Designing a nanobody against a DUF2867 domain-containing protein

The target is a bacterial DUF2867 domain-containing protein: MEHLSYIDEHAIRIDAPRGRVWEGLQGYVDAFLRSAEHSALGGLLGAHPRAGFAVDGVEPEHRLSLAGQHHFSRYELVFELGETRDGGTQLRAQTYADFPGLRGRLYRALVIGTRGHVLATNHILRSVKRQALGSRQR

The starting binder is a nanobody, numbered sequentially along its chain: EVQLVESGGGLVQTGDSLRLSCAASGSIDDVVAEAWFRQAPGKQRELVARVTDEGRTRYADFAKVRFTISRDTAKQTVYLQMSSLRPEDTAVYYCAVFTYGRNYWGQGTQVTVSS

Predicted complex (target, then binder):
């Protein structure tokens, strides 16, 4: 198992029990992976798997790891759930990656240096929050 | 705007110890983690050590025996204690503070370890 470098992390507070946040996270990830199977960008980057990520590890209600690679990077996105003092959930997203060679360094500058990954990660966190809080669909 | 300022770097010899400090120029709210990274010439930036707001730590393999991250919350200062320094530890060391809203990075402090 190769060690990837820790890049950064982001977190969001969600006023919902850990179990509901977990369900929201799983639902979001499932929908994202299905949608991304058809992405032209994944094909252009040479993503493996084609969706860009596959589930790499699961600790129910605690941790979900996604991993993937493409021509320019190997990466892992790790979600961890913790309890807040007021009974809500802290959802933490940790980014691990390496960027081999000159092409990888240029790709890193484009994605990390422009803060694109920050925007994408926060979008995921906000989407999971919406799903966890949006249980009124029942 | 709040800035992070590293200090404590310098030129030392193999086997020496150094303590790096990182202080914020103002108050930073909603901290979720604090970390030290390093970047040697021609290499990509890599984690040295991280501590969460809950006190959980993570160290790079090269650091887990020789380096210690710690925090003084009253002073809003994070430290990196480095022991048994080696020439391969030569790098610019950066501190980072991750929050719910935004992340902060310092300008870096040079550590040079001569053989």
């Amino acid at each position: 198992m190769e060690h990837l470098s820790y890049i950064d992390e982001h977190a969001i507070r969600i006023d919902a029990p850990r179990g509901r946040v977990w369900e929201g996270l799983q639902g979001y990830v499932d929908a994202f992976l299905r949608s991304a199977e058809h992405s032209a960008l994944g094909g252009l980057l040479g993503a493996h798997p084609r969706a860009g990520f596959a589930v790499d590890g699961v600790e129910p209600e605690h941790r979900l790891s996604l991993a993937g690679q493409h021509h320019f990077s190997r990466y892992e996105l790790v979600f961890e759930l913790g309890e807040t003092r007021d009974g809500g959930t802290q959802l933490r997203a940790q980014t691990y990656a390496d960027f081999p060679g000159l092409r990888g360094r240029l790709y890193r500058a484009l994605v990390i240096g422009t803060r694109g990954h920050v925007l994408a990660t926060n979008h995921i966190l906000r989407s999971v929050k919406r799903q966890a809080l949006g249980s009124r669909q029942r | 705007e709040v800035q992070l300022v590293e200090s404590g770097g310098g030129l030392v010899q193999t086997g020496d110890s150094l303590r790096l400090s990182c202080a914020a120029s103002g108050s930073i709210d909603d901290v979720v983690a604090e970390a030290w990274f390093r970047q040697a010439p021609g290499k990509q930036r890599e984690l040295v050590a991280r501590v969460t707001d809950e006190g959980r730590t993570r160290y790079a393999d090269f650091a887990k025996v020789r380096f210690t991250i710690s925090r003084d919350t009253a002073k809003q200062t994070v430290y990196l204690q480095m022991s048994s320094l080696r020439p391969e530890d030569t790098a610019v060391y950066y501190c980072a503070v991750f929050t719910y809203g935004r992340n902060y990075w310092g300008q870096g402090t040079q550590v040079t370890v001569s053989s």

All structures and outcomes here are computed predictions, unverified by measurement.

The binder's Asp53, in CDR2, forms a salt bridge with target Arg92. Does serine in place of Asp53 weaken or strengthen the grip?

Result: Neither; the predicted grip is essentially unchanged, and Asp53 stays. Serine hydrogen-bonds to target Gln90 while binder Glu54 pairs with Arg92, probably compensating for the lost bridge.

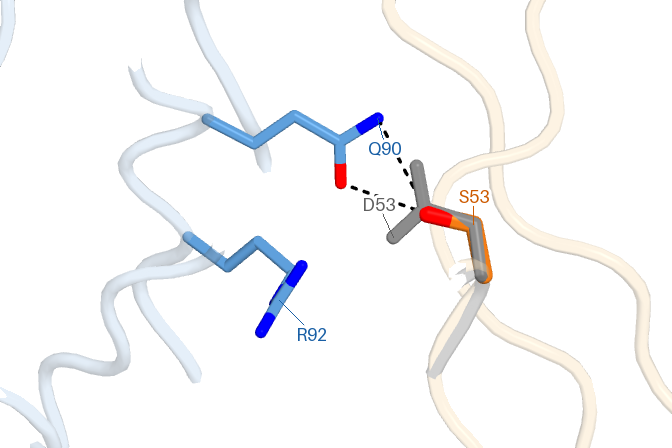
Serine (orange) in place of Asp53 (gray, overlaid on the new pose), with target Gln90 and Arg92 (blue). The close-ups each come from a single predicted structure, whose polar contacts are dashed; the text follows the consensus of the predictions, so the two can differ.

In CDR3, binder Tyr100 lies against target Ala11, Ile12 and Arg13 and hydrogen-bonds to Gln90. True or false: arginine in place of Tyr100 strengthens binding?

Result: False; predicted binding gets far weaker, so Tyr100 stays. The variant cannot be placed reliably. Losing the ring and bringing positive charge near target Arg13 may both hurt.

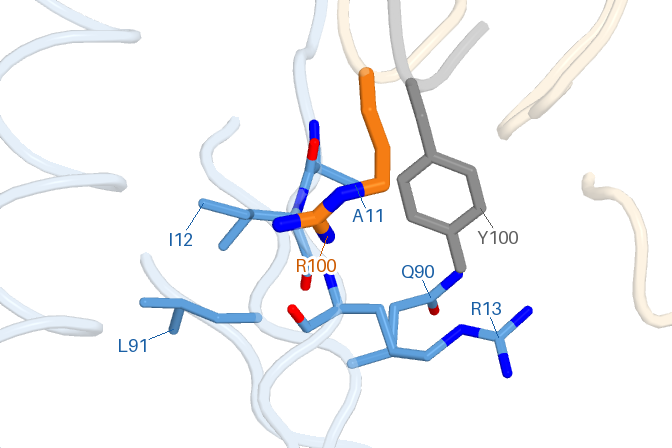
Arginine in place of Tyr100, overlaid on the earlier pose, with target Ala11, Ile12, Arg13 and Gln90.

Binder Phe98, also in CDR3, rests against target Tyr6, Asp8 and Glu9. Is histidine in place of Phe98 an improvement or a regression?

Result: A large predicted regression, so Phe98 stays. No dependable binding arrangement emerges. Histidine's smaller, more polar ring may cover this strand poorly.

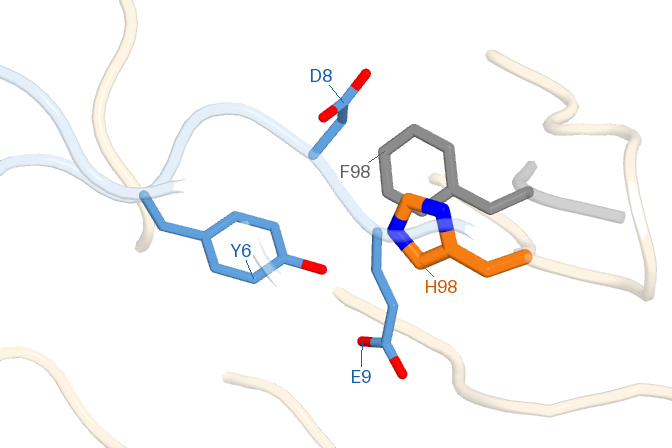
Histidine in place of Phe98, with target Tyr6, Asp8 and Glu9.

Binder Arg58, in CDR2, touches and hydrogen-bonds to target Tyr96, and lies near target Arg63. Should we worry that glutamine in place of Arg58 might wreck binding?

Result: No, it is expected to enhance binding, and this becomes the working design. Glutamine only grazes target Tyr6 and Tyr96, so the gain probably comes from relieving repulsion between the arginines.

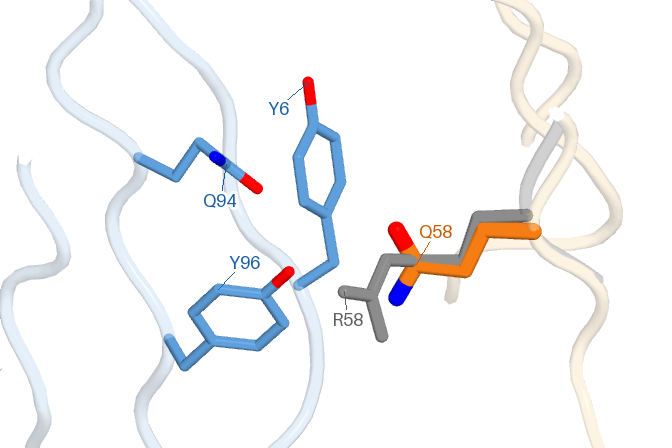
Glutamine in place of Arg58, with target Tyr6, Gln94 and Tyr96.

The ring of binder Phe98 covers the target strand around Glu9. With leucine in place of Phe98, does binding drop?

Result: Yes, predicted binding drops sharply, and Phe98 stays. Leucine touches only Glu9. Binder Val32 loses its backbone hydrogen bond to target Arg92, and framework Gln44 loses its bonds to target Phe99 and Arg108. A hydrophobic side chain without a broad, flat face seems insufficient.

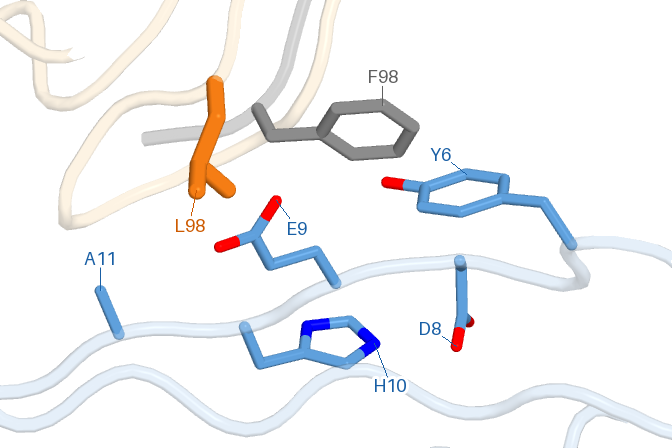
Leucine in place of Phe98, with target Tyr6, Asp8 and Glu9.

Binder Gln58 only brushes target Tyr6 and Tyr96. How does binding shift, if at all, with isoleucine in place of Gln58?

Result: Predicted binding doesn't shift appreciably, so Gln58 stays. Isoleucine skims target Gln94 and Tyr96, while contacts elsewhere come and go. This suggests that shedding arginine's charge matters more than which neutral residue replaces it.

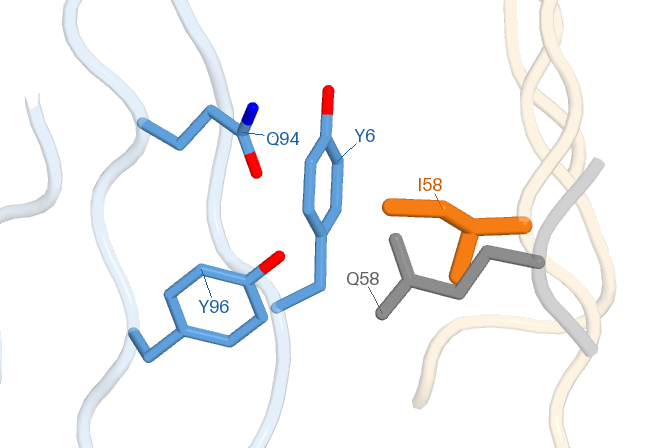
Isoleucine in place of Gln58, with target Tyr6, Gln94 and Tyr96.

In CDR1, binder Val32 sits against target Ala11 and makes a backbone hydrogen bond to Arg92. Does threonine in place of Val32 weaken or strengthen the grip?

Result: It strengthens the predicted grip, and Thr32 joins Gln58 in the working design. Threonine, similar in shape but bearing a hydroxyl, keeps both contacts, while binder Phe98 loses contact with target Tyr6. The contacts do not explain the gain.

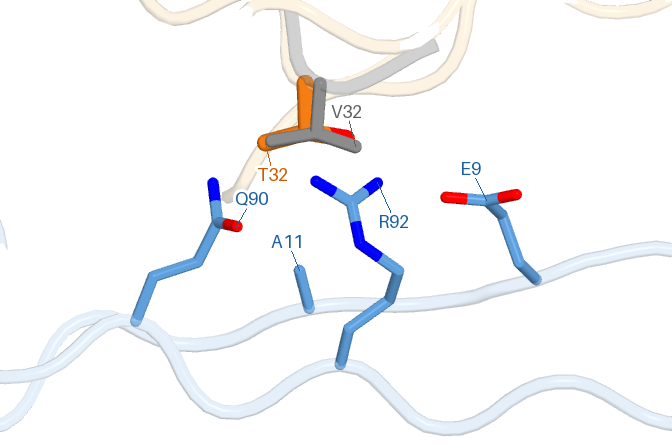
Threonine in place of Val32, with target Ala11 and Arg92.

Binder Thr52, in CDR2, leans on target Arg92. True or false: isoleucine in place of Thr52 strengthens binding?

Result: False; modelled binding gets much weaker, and Thr52 stays. Isoleucine makes only slight contact with Arg92. A bulkier side chain lacking a hydroxyl may fit badly beside that charged residue.

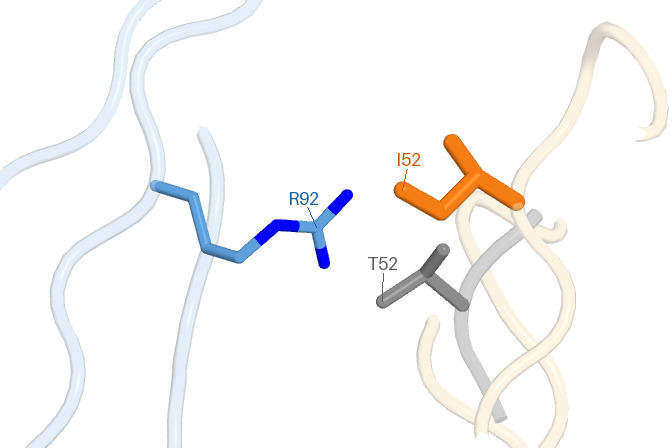
Isoleucine in place of Thr52, with target Arg92.

Binder Arg56, in CDR2, forms a salt bridge with target Glu80 but also sits near target Arg92. Is glutamine in place of Arg56 an improvement or a regression?

Result: Neither; it is predicted to perform on par, and Arg56 stays. Glutamine makes no lasting target contact. Losing an attraction and a repulsion together may roughly cancel.

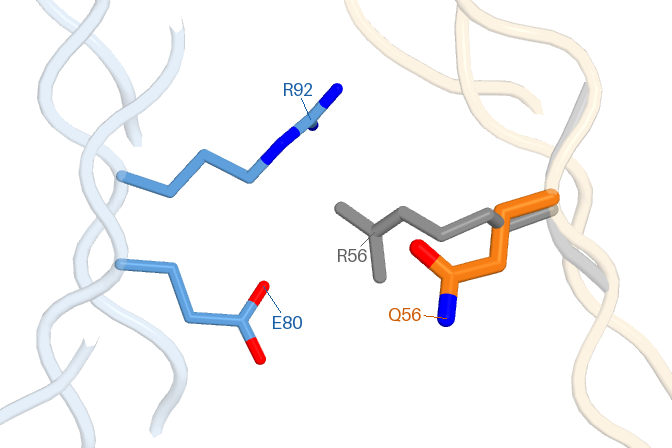
Glutamine in place of Arg56, with target Glu80 and Arg92.

Binder Tyr100 spans target Ala11, Ile12 and Arg13 and hydrogen-bonds to Gln90. Should we worry about tryptophan in place of Tyr100?

Result: No, it seems to leave predicted binding alone, and Tyr100 stays. Tryptophan preserves those contacts, including the hydrogen bond, and also reaches target Thr84. Either aromatic hydrogen-bond donor appears to suit this patch.

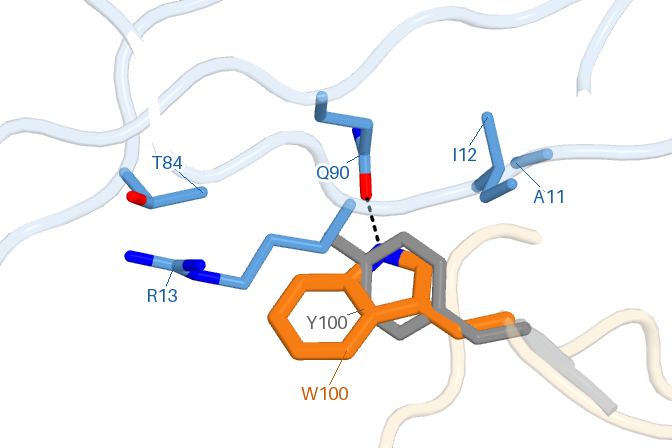
Tryptophan in place of Tyr100, with target Ala11, Ile12, Arg13, Thr84 and Gln90.

Binder Ala33, in CDR1, lightly contacts target Glu9 and Arg92. With histidine in place of Ala33, does binding drop?

Result: Yes, computed binding drops steeply, so Ala33 stays. Histidine meets Glu9 and hydrogen-bonds to it, but the binder shifts and its Thr32 loses hold of target Ala11 and Arg92. There is probably too little room for the ring, so one new bond costs several existing contacts.

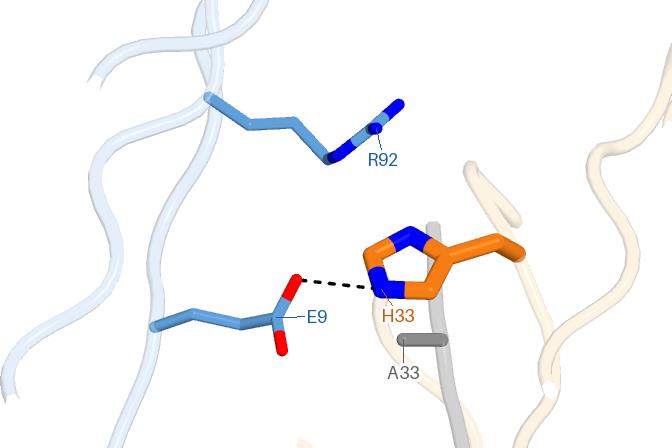
Histidine in place of Ala33, with target Glu9 and Arg92.

Binder Arg50, in CDR2, lies against target Tyr6 and forms a salt bridge with Glu9, despite the like charge of target Arg92 nearby. How does binding shift, if at all, with histidine in place of Arg50?

Result: Predicted binding shifts far downward, and Arg50 stays. The binder docks differently, with histidine touching target Pro60 and hydrogen-bonding to Glu61. Shorter and mostly uncharged, histidine probably cannot replace the anchoring bridge to Glu9.

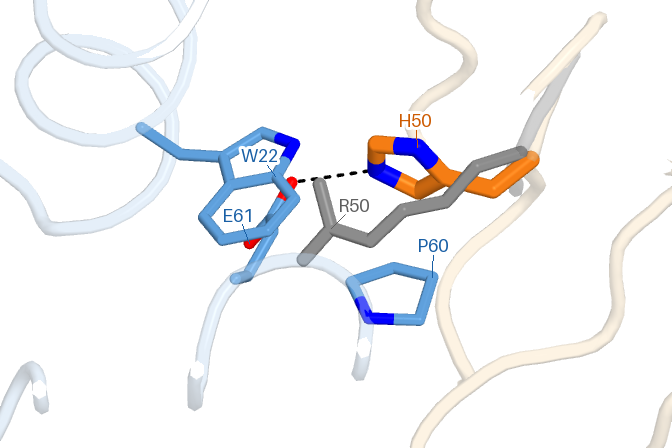
Histidine in place of Arg50, the old binder overlaid on the new pose, with target Trp22, Pro60 and Glu61.

In the working design, Phe98 rests on target Asp8 and Glu9. Does asparagine in place of Phe98 weaken or strengthen the grip?

Result: It weakens the predicted grip, so Phe98 stays. Small, polar asparagine scarcely reaches Glu9, again suggesting that the ring's broad surface matters.

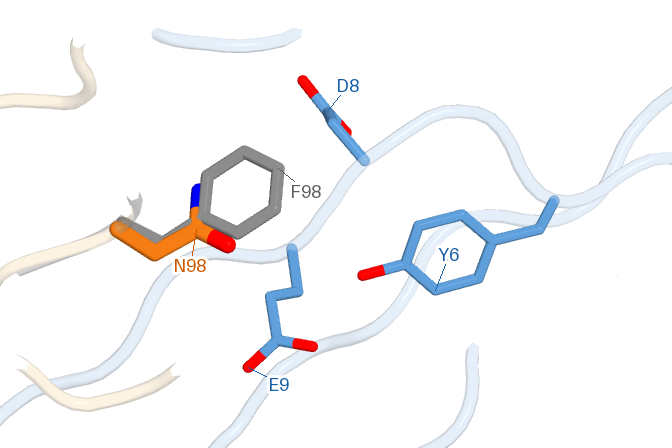
Asparagine in place of Phe98, with target Tyr6, Asp8 and Glu9.

Binder Phe98 meets target Asp8 and Glu9 with a nonpolar ring. True or false: tyrosine in place of Phe98 strengthens binding?

Result: False; predicted binding is essentially unchanged, and Phe98 stays. Tyrosine keeps both contacts, and binder Arg45 gains a backbone hydrogen bond to target Arg108. The shared six-membered ring seems to be what counts.

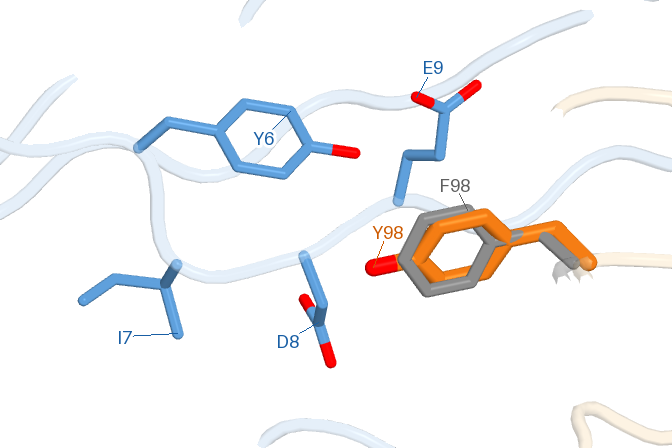
Tyrosine in place of Phe98, with target Tyr6, Ile7, Asp8 and Glu9.

Binder Thr99, in CDR3, only grazes target Ala11. Is phenylalanine in place of Thr99 an improvement or a regression?

Result: A predicted regression, so Thr99 stays. The ring likewise only grazes Ala11, although binder Gly101 gains a backbone-to-backbone hydrogen bond with that residue. These contacts leave the loss unexplained.

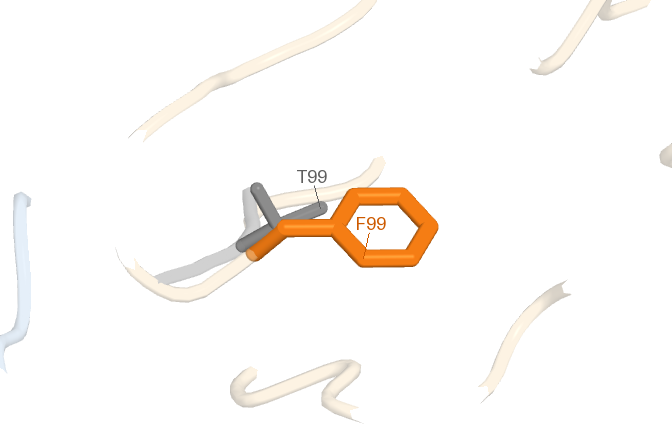
Phenylalanine in place of Thr99, with no target residue near enough to draw.

With Thr32 now in the binder, its Gln58 brushes target Gln94 and Tyr96. Should we worry about isoleucine in place of Gln58 in this setting?

Result: No, it is predicted to leave binding about the same, and Gln58 stays. Isoleucine makes the same light contacts, though binder Arg50 loses contact with target Tyr6. Both neutral side chains again seem acceptable.

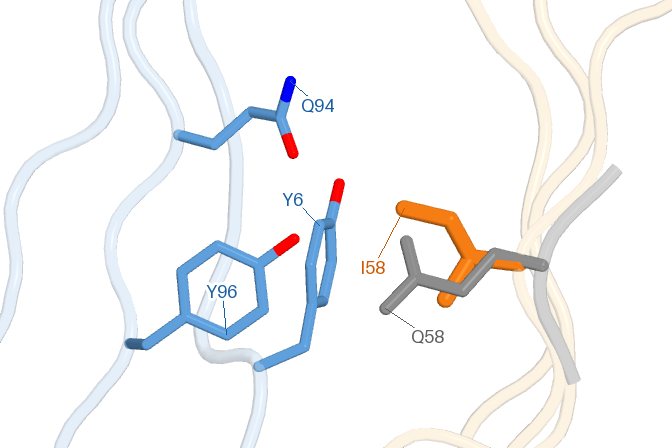
Isoleucine in place of Gln58, with target Tyr6, Gln94 and Tyr96.

The best design carries glutamine in place of Arg58 and threonine in place of Val32. It is predicted to bind far better than the start, with moderate confidence in its modelled interface.

Its sequence is: EVQLVESGGGLVQTGDSLRLSCAASGSIDDVTAEAWFRQAPGKQRELVARVTDEGRTQYADFAKVRFTISRDTAKQTVYLQMSSLRPEDTAVYYCAVFTYGRNYWGQGTQVTVSS

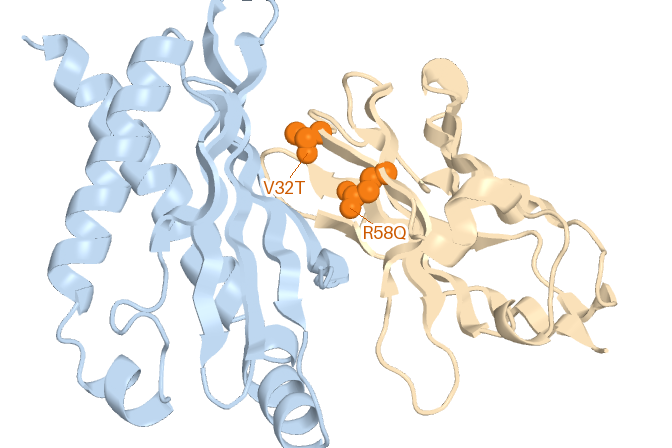
The final complex, with the target pale blue, the binder pale orange, and the Thr32 and Gln58 side chains as orange spheres.

The predictions favor a binder that covers the target strand from Tyr6 to Arg13 and engages Gln90 and Arg92. That calls for phenylalanine or tyrosine at binder position 98, tyrosine or tryptophan at 100, and arginine at 50 to pair with target Glu9. Framework Phe37 and Leu47, both untested, lie against target Tyr6. Around target Arg92, the predictions favor threonine at binder positions 32 and 52 and a small alanine at 33, with binder Asp53 and Glu54 supplying salt bridges. Position 58 does better with neutral glutamine or isoleucine, while serine at 53 and glutamine at 56 are tolerated.

The predictions argue against arginine at binder positions 58 and 100, where target arginines lie close, and against histidine at 50 or histidine, leucine or asparagine at 98. They also disfavor the bulkier side chains tried at 33, 52 and 99, even where a new hydrogen bond appears.